Substitutions in a minibinder against a rubrerythrin-domain protein

The binder covers a mostly helical surface on a rubrerythrin diiron-binding domain-containing protein from unclassified Bacteroidota. The surface has a hydrophobic middle, with charged residues around its rim. The 67-residue binder has three helices and lays the second across this patch.

Target sequence: MIYNASDIILTALRIEKNGFNFYNHAQKKIEEVNIKNLLIELAKEEQRHADYFQTIEAELKKKQIISYEFDTEIIINYLADSHVFNKENMGEKLGNSINNAKEALDIALTFEKDTISFFTELGHNLEGEARNVINKIIDEERNHIKKIVLMKKELNL

Starting binder: MMTEEEKERRKETIETAKKLIEMMKNTDDPKEKQDLFIAAAILLGMNGGDPEMHKLLKEAIDIMANQ

Predicted starting complex, target first:
Amino acid sequence: MIYNASDIILTALRIEKNGFNFYNHAQKKIEEVNIKNLLIELAKEEQRHADYFQTIEAELKKKQIISYEFDTEIIINYLADSHVFNKENMGEKLGNSINNAKEALDIALTFEKDTISFFTELGHNLEGEARNVINKIIDEERNHIKKIVLMKKELNL
Amino acid sequence: MMTEEEKERRKETIETAKKLIEMMKNTDDPKEKQDLFIAAAILLGMNGGDPEMHKLLKEAIDIMANQ
């Protein structure tokens, strides 16, 4: 499979859009105020990301950008395909399927870990300043994991 | 209604995007140019959404379109 910059942006868009849909639907099923507010906060962040990745994708289509193959496209494709939100409507489906706060937080952790795995492999294919930028983005996603883990620990979930 | 933390993140994002774009202009290596573009696009996607960042996005895209 040929893998280019447009494919990477589309994957990021799918991940962020599904993340929004998961957090937004899951929060509706949660009564615990602190957990609900965390999921709402995360949904807002994912929505902002998804909206701007949609804009980037639209601009790329206008210009017909020519790209080169990545050396490790097989691993990037595997990580994208194995992501918990690997299909268009998976975030909404999982968000509507949760039965309790623990389940919601466990799926959120899987999402964040799978997303970090994807960005980590992407960064491995980059060098220099490009890699440094991706690593800083990964560090920001790790903060989401910290918030979720601390919430689970405080509530004995 | 930006917090001080949000203002600092915006400033850092703009400076980093400008640096990536300058590096794109200074390389003749198509792979390096693509790598820098991908980093800029992801950076802006995760942090962007204001008019100045949108201008930077369009500049990066124009560089890729003209190679």

All structures and binding effects here are computed, and none has been tested experimentally. Each design is compared with the parent sequence, the best one so far. Substitutions are always in the binder.

1. Problem: What does G49→P do in the loop after helix 2? Solution: Predicted binding is essentially unchanged, so the parent sequence stays. Glycine only grazes target Y52, whereas proline rests against target R48 and Y52. Binder L44 loses its own contact with Y52, which may offset the gain.

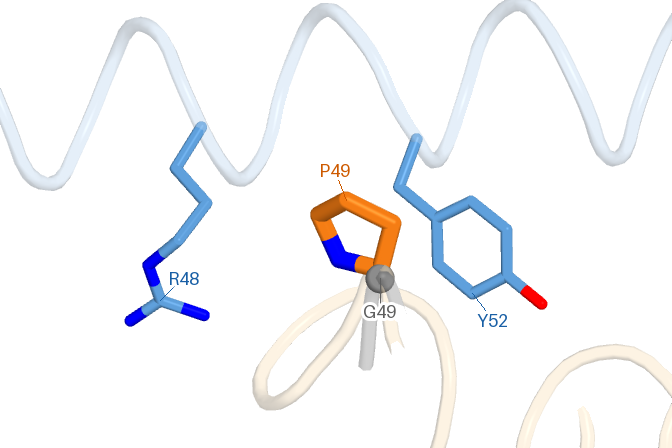
G49→P beside target R48 and Y52, with the old side chain in gray, the new one in orange and target residues in blue. Here and below, any dashes link polar atoms that lie close in one sampled model; the text goes by what most predictions agree on, which may be fewer bonds.

2. Problem: How does Q34→N, early in helix 2, affect the complex? Solution: Predicted binding is stronger, and this design becomes the parent sequence. Glutamine lies against target Y68. The shorter asparagine instead meets target I2 and hydrogen-bonds to the backbone of Y3. Binder I38 also gains target Y3, and binder I42 gains target I9, suggesting that the short amide helps seat the helix against the target's N-terminal segment.

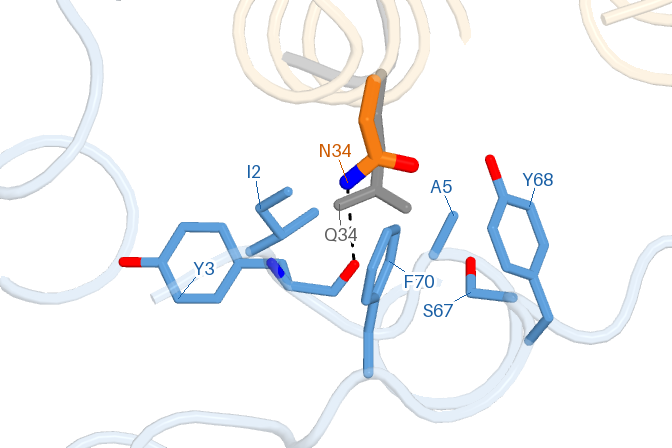
Q34→N with target I2, Y3, A5 and Y68.

3. Problem: What follows from N34→P + A41→L + L44→A, all in helix 2? Solution: The design has weaker predicted binding and is set aside. Leucine extends position 41 from target I9 to I56 and L60, and A44 still touches target Y52. Proline, however, has no amide side chain, and position 34 trades its bond to target Y3 for contact with Y68. That loss is a plausible cause, though the three effects cannot be separated.

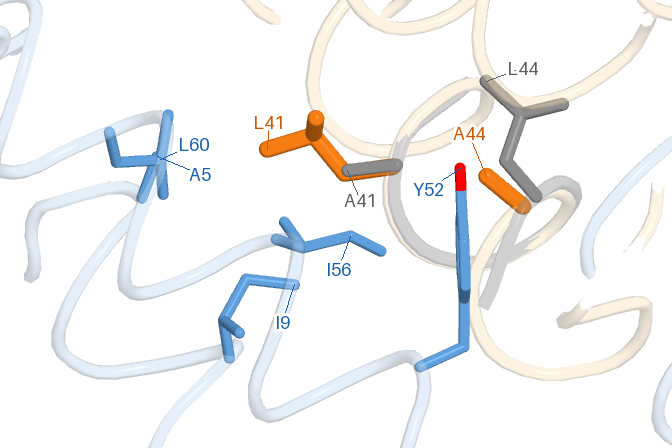
A41→L and L44→A near target I9, Y52, I56 and L60.

4. Problem: How does A39→L + Q67→A, in helix 2 and at the C-terminus, compare? Solution: Predicted binding is much weaker, and neither substitution is kept. Position 67 has no lasting target contact in either form. A39 sits against target A130 and V133, and leucine adds L126 and I134, but binder D35 loses target L126 and binder I38 loses target L122. The larger side chain probably wedges apart closely fitted helices.

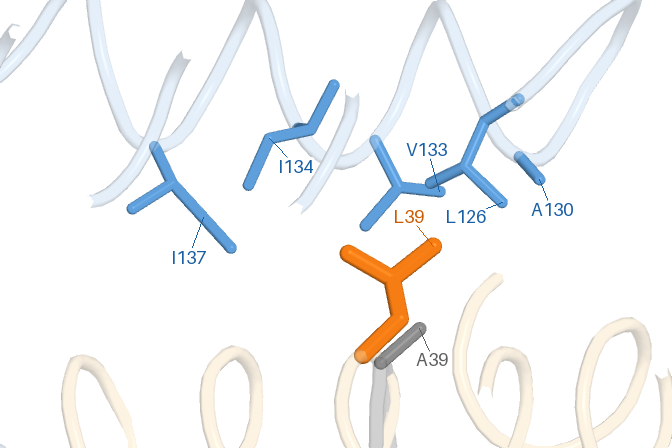
A39→L among target L126, A130, V133 and I134.

5. Problem: What happens with A41→L + D62→Q, in helices 2 and 3? Solution: Stronger predicted binding makes this the new parent sequence. L41 again reaches beyond target I9 to I56 and L60, apparently filling hydrophobic space that alanine leaves open. Q62 replaces a salt bridge to target K63 with a hydrogen bond. Neither substitution is tested alone, but the result suggests that L41 was not the liability in design 3.

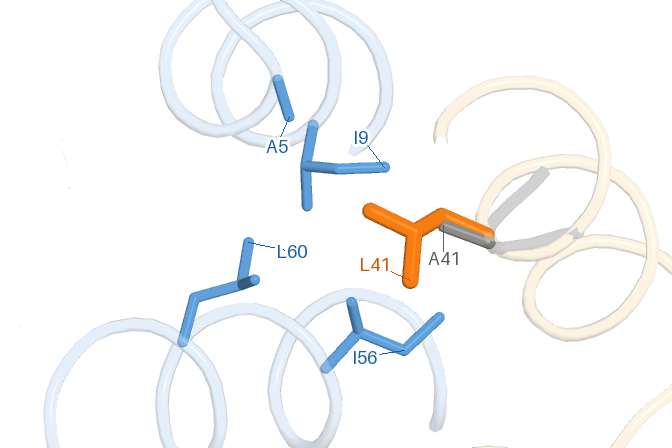
A41→L with target A5, I9, I56 and L60.

6. Problem: What is the effect of M53→Y in helix 3? Solution: Predicted binding stays about level, and methionine is retained. It hardly reaches target Y52, while tyrosine packs against that residue and makes a backbone hydrogen bond to it. Binder L57 loses Y52, so one contact may simply replace another.

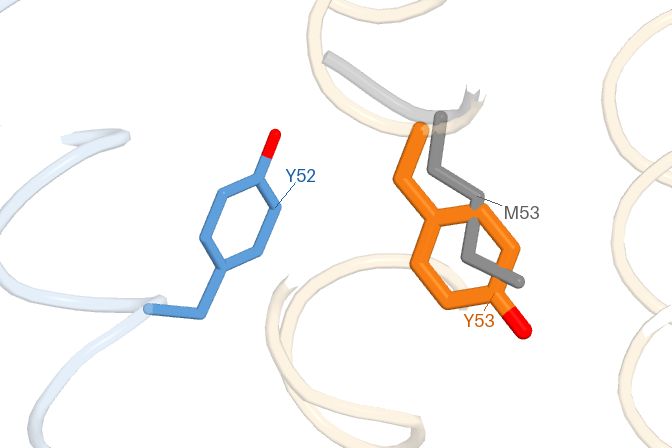
M53→Y beside target Y52.

7. Problem: How does the binder respond to I38→E in the middle of helix 2? Solution: Predicted binding becomes far weaker, and isoleucine stays. I38 nestles among target Y3, A5, I8 and L122. With glutamate, the model finds no reliable placement, so new contacts cannot be described. Burying a charge among these nonpolar groups would likely be costly.

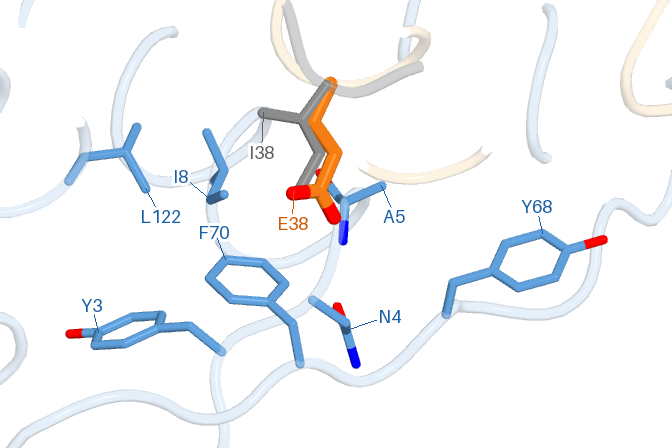
I38→E with target Y3, A5, I8 and L122.

8. Problem: What does K58→M do in helix 3? Solution: There is no appreciable change in predicted binding, and the parent sequence stands. Lysine only brushes target E59. Methionine packs against it, but binder H54 stops doing so. Nonpolar contact with this acidic rim residue seems to offer little.

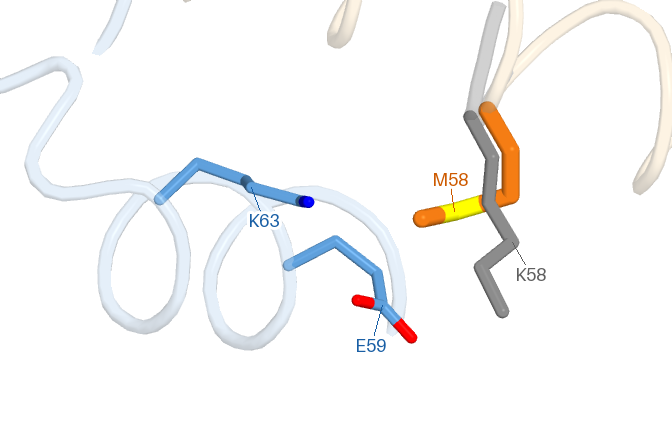
K58→M near target E59 and K63.

9. Problem: What comes of K19→L + G49→P, in helix 1 and the loop? Solution: Predicted binding is comparable, so the pair is not adopted. L19 keeps lysine's contact with target E129 but cannot form its salt bridge. P49 again meets target R48 and Y52, and binder M46 and G48 gain backbone hydrogen bonds to R48. Binder L41 loses target I56, and binder L57 loses Y52. Gains and losses may cancel, or the salt bridge may matter little.

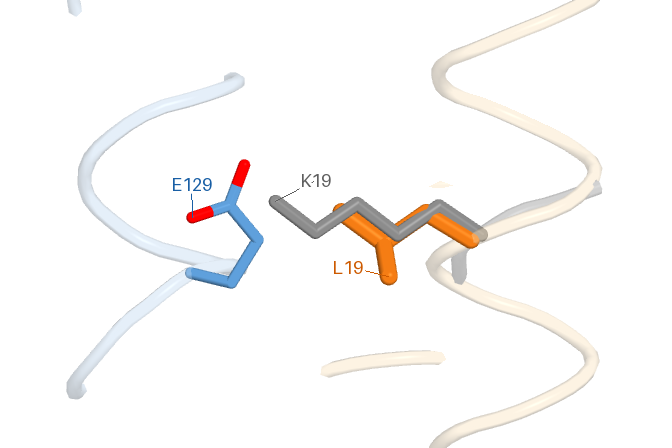
K19→L beside target E129.

10. Problem: How does E22→S + N26→K in helix 1 fare? Solution: The parent sequence remains, as predicted binding is much the same. Neither position holds a steady target contact before or after, which fits the lack of effect.

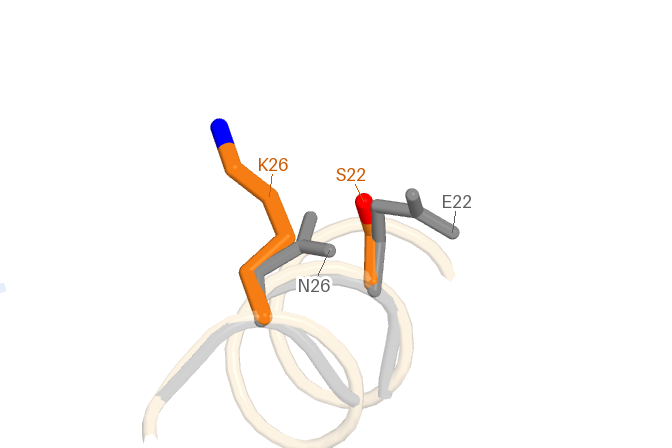
E22→S and N26→K, with no target residue near enough to draw.

11. Problem: What results from E22→S + G49→P + H54→D, spanning helix 1, the loop and helix 3? Solution: Predicted binding is stronger, and all three pass into the parent sequence. S22 stays clear of the target. P49 rests on target R48 and Y52, while binder M46 and N47 gain backbone hydrogen bonds to R48. D54 keeps histidine's hydrogen bonds to target Y52 but gives up its contacts with E59. Because P49 and S22 appeared earlier without benefit, D54 or the combination may be responsible, though no design isolates D54.

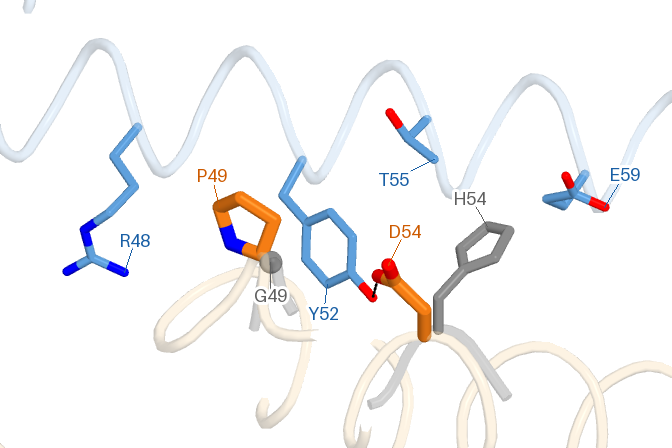
H54→D and G49→P with target R48, Y52, T55 and E59.

12. Problem: What about D35→F + L43→R in helix 2, together with A65→F in helix 3? Solution: Predicted binding turns out weaker, and the set is dropped. F35 keeps target L126 and adds Y3, but lacks aspartate's hydrogen bond to the E127 backbone. R43 retains target V133, adds I137 and forms a salt bridge with E140. F65 reaches target I65 as well as K63. Binder K31 also loses its bond to the target N125 backbone, so the lost polar anchors may outweigh the added packing.

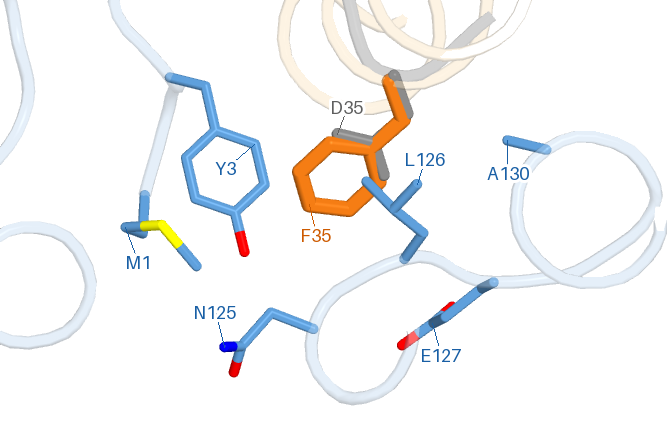
D35→F near target Y3, N125, L126 and E127.

13. Problem: What does G48→E do in the loop after helix 2? Solution: It gives weaker predicted binding, so glycine stays. Glutamate forms a salt bridge with target R48, but the backbone hydrogen bonds from binder M46, N47 and G48 to that arginine disappear, as does its contact with binder P49. Glycine probably permits a turn that presents the backbone to R48.

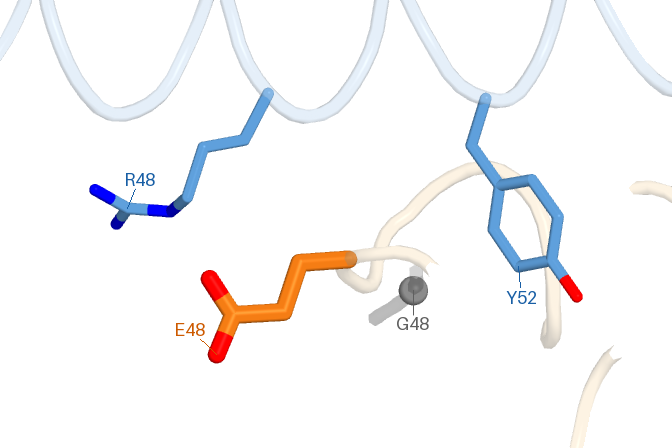
G48→E beside target R48 and Y52.

14. Problem: How does L20→W in helix 1 change the picture? Solution: Predicted binding is weaker, and leucine is kept. L20 touches target V133, and tryptophan adds E129. Elsewhere, binder I38 loses target L122, binder I42 loses target F53, and binder D35 comes close to the like-charged target E127. The bulky ring may shift the binder and loosen its central packing.

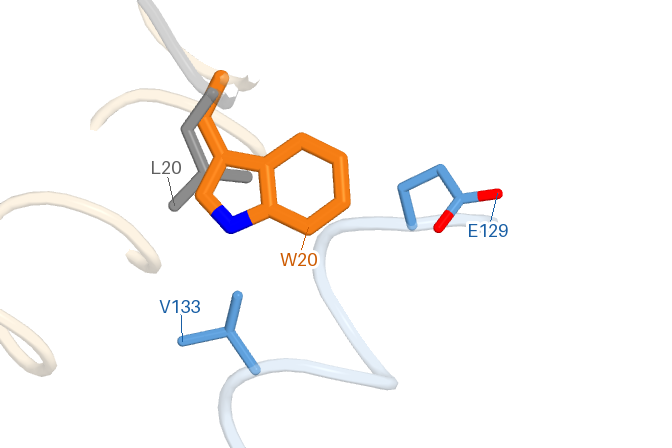
L20→W with target E129 and V133.

15. Problem: What is the outcome of L20→Y + L43→F, in helices 1 and 2? Solution: With weaker predicted binding, this pair is not carried forward. Both leucines contact target V133, as do both rings, and Y20 adds E129. Binder N47 loses its backbone bond to target R48, and binder A65 loses target K63. The result agrees with position 20 disfavoring large rings, although F43 may contribute.

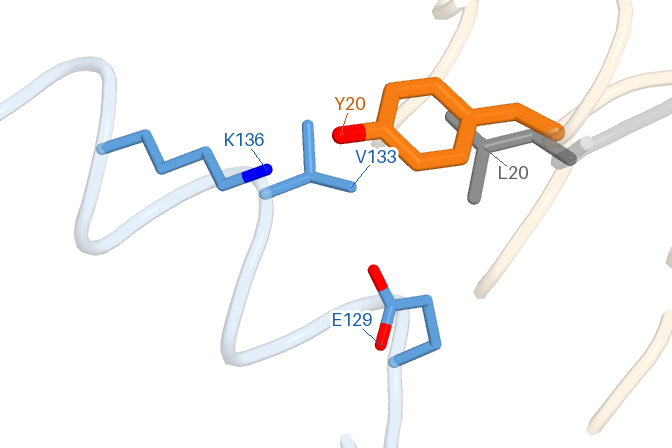
L20→Y near target E129, V133 and K136.

16. Problem: What happens with I38→F in helix 2? Solution: Much weaker predicted binding leaves the parent sequence in place. Phenylalanine keeps target I8 and L122 but exchanges Y3 and A5 for F70 and L126. The hydrogen bonds from binder N34 and D35 to the target backbone both disappear. Taken with the glutamate result, this suggests that the pocket selects for shape as well as hydrophobicity.

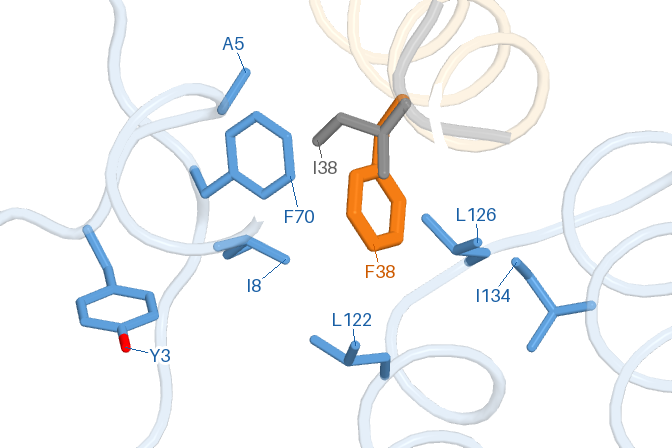
I38→F among target Y3, A5, I8, F70, L122 and L126.

The best overall is design 11, which carries E22→S + Q34→N + A41→L + G49→P + H54→D + D62→Q. Its modeled interface is confident, and its predicted binding is much stronger than that of the starting binder.

Final binder: MMTEEEKERRKETIETAKKLISMMKNTDDPKEKNDLFIAALILLGMNGPDPEMDKLLKEAIQIMANQ

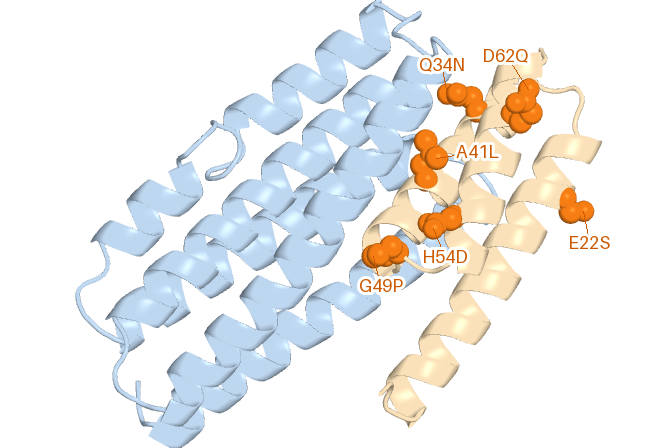
The final complex, with the target in pale blue, the binder in pale orange and side chains that differ from the start as orange spheres.

The predictions favor a closely fitted hydrophobic face on binder helix 2. That means isoleucine at 38 for the pocket of target Y3, A5, I8 and L122, probably a small residue at 39, and leucine at 41 toward target I9, I56 and L60. Binder F37, I42 and M46 complete this face, though they are never varied.

At the edges, the predictions favor hydrogen bonds involving backbone: binder N34 to target Y3, probably binder D35 to target E127, and a G48-containing loop, with P49 and D54 nearby, against target R48 and Y52. They disfavor charge or an aromatic ring at binder position 38, large rings at 20, and probably extra bulk at 39. An added contact or salt bridge is no predicted gain when it displaces the interactions already seating the binder.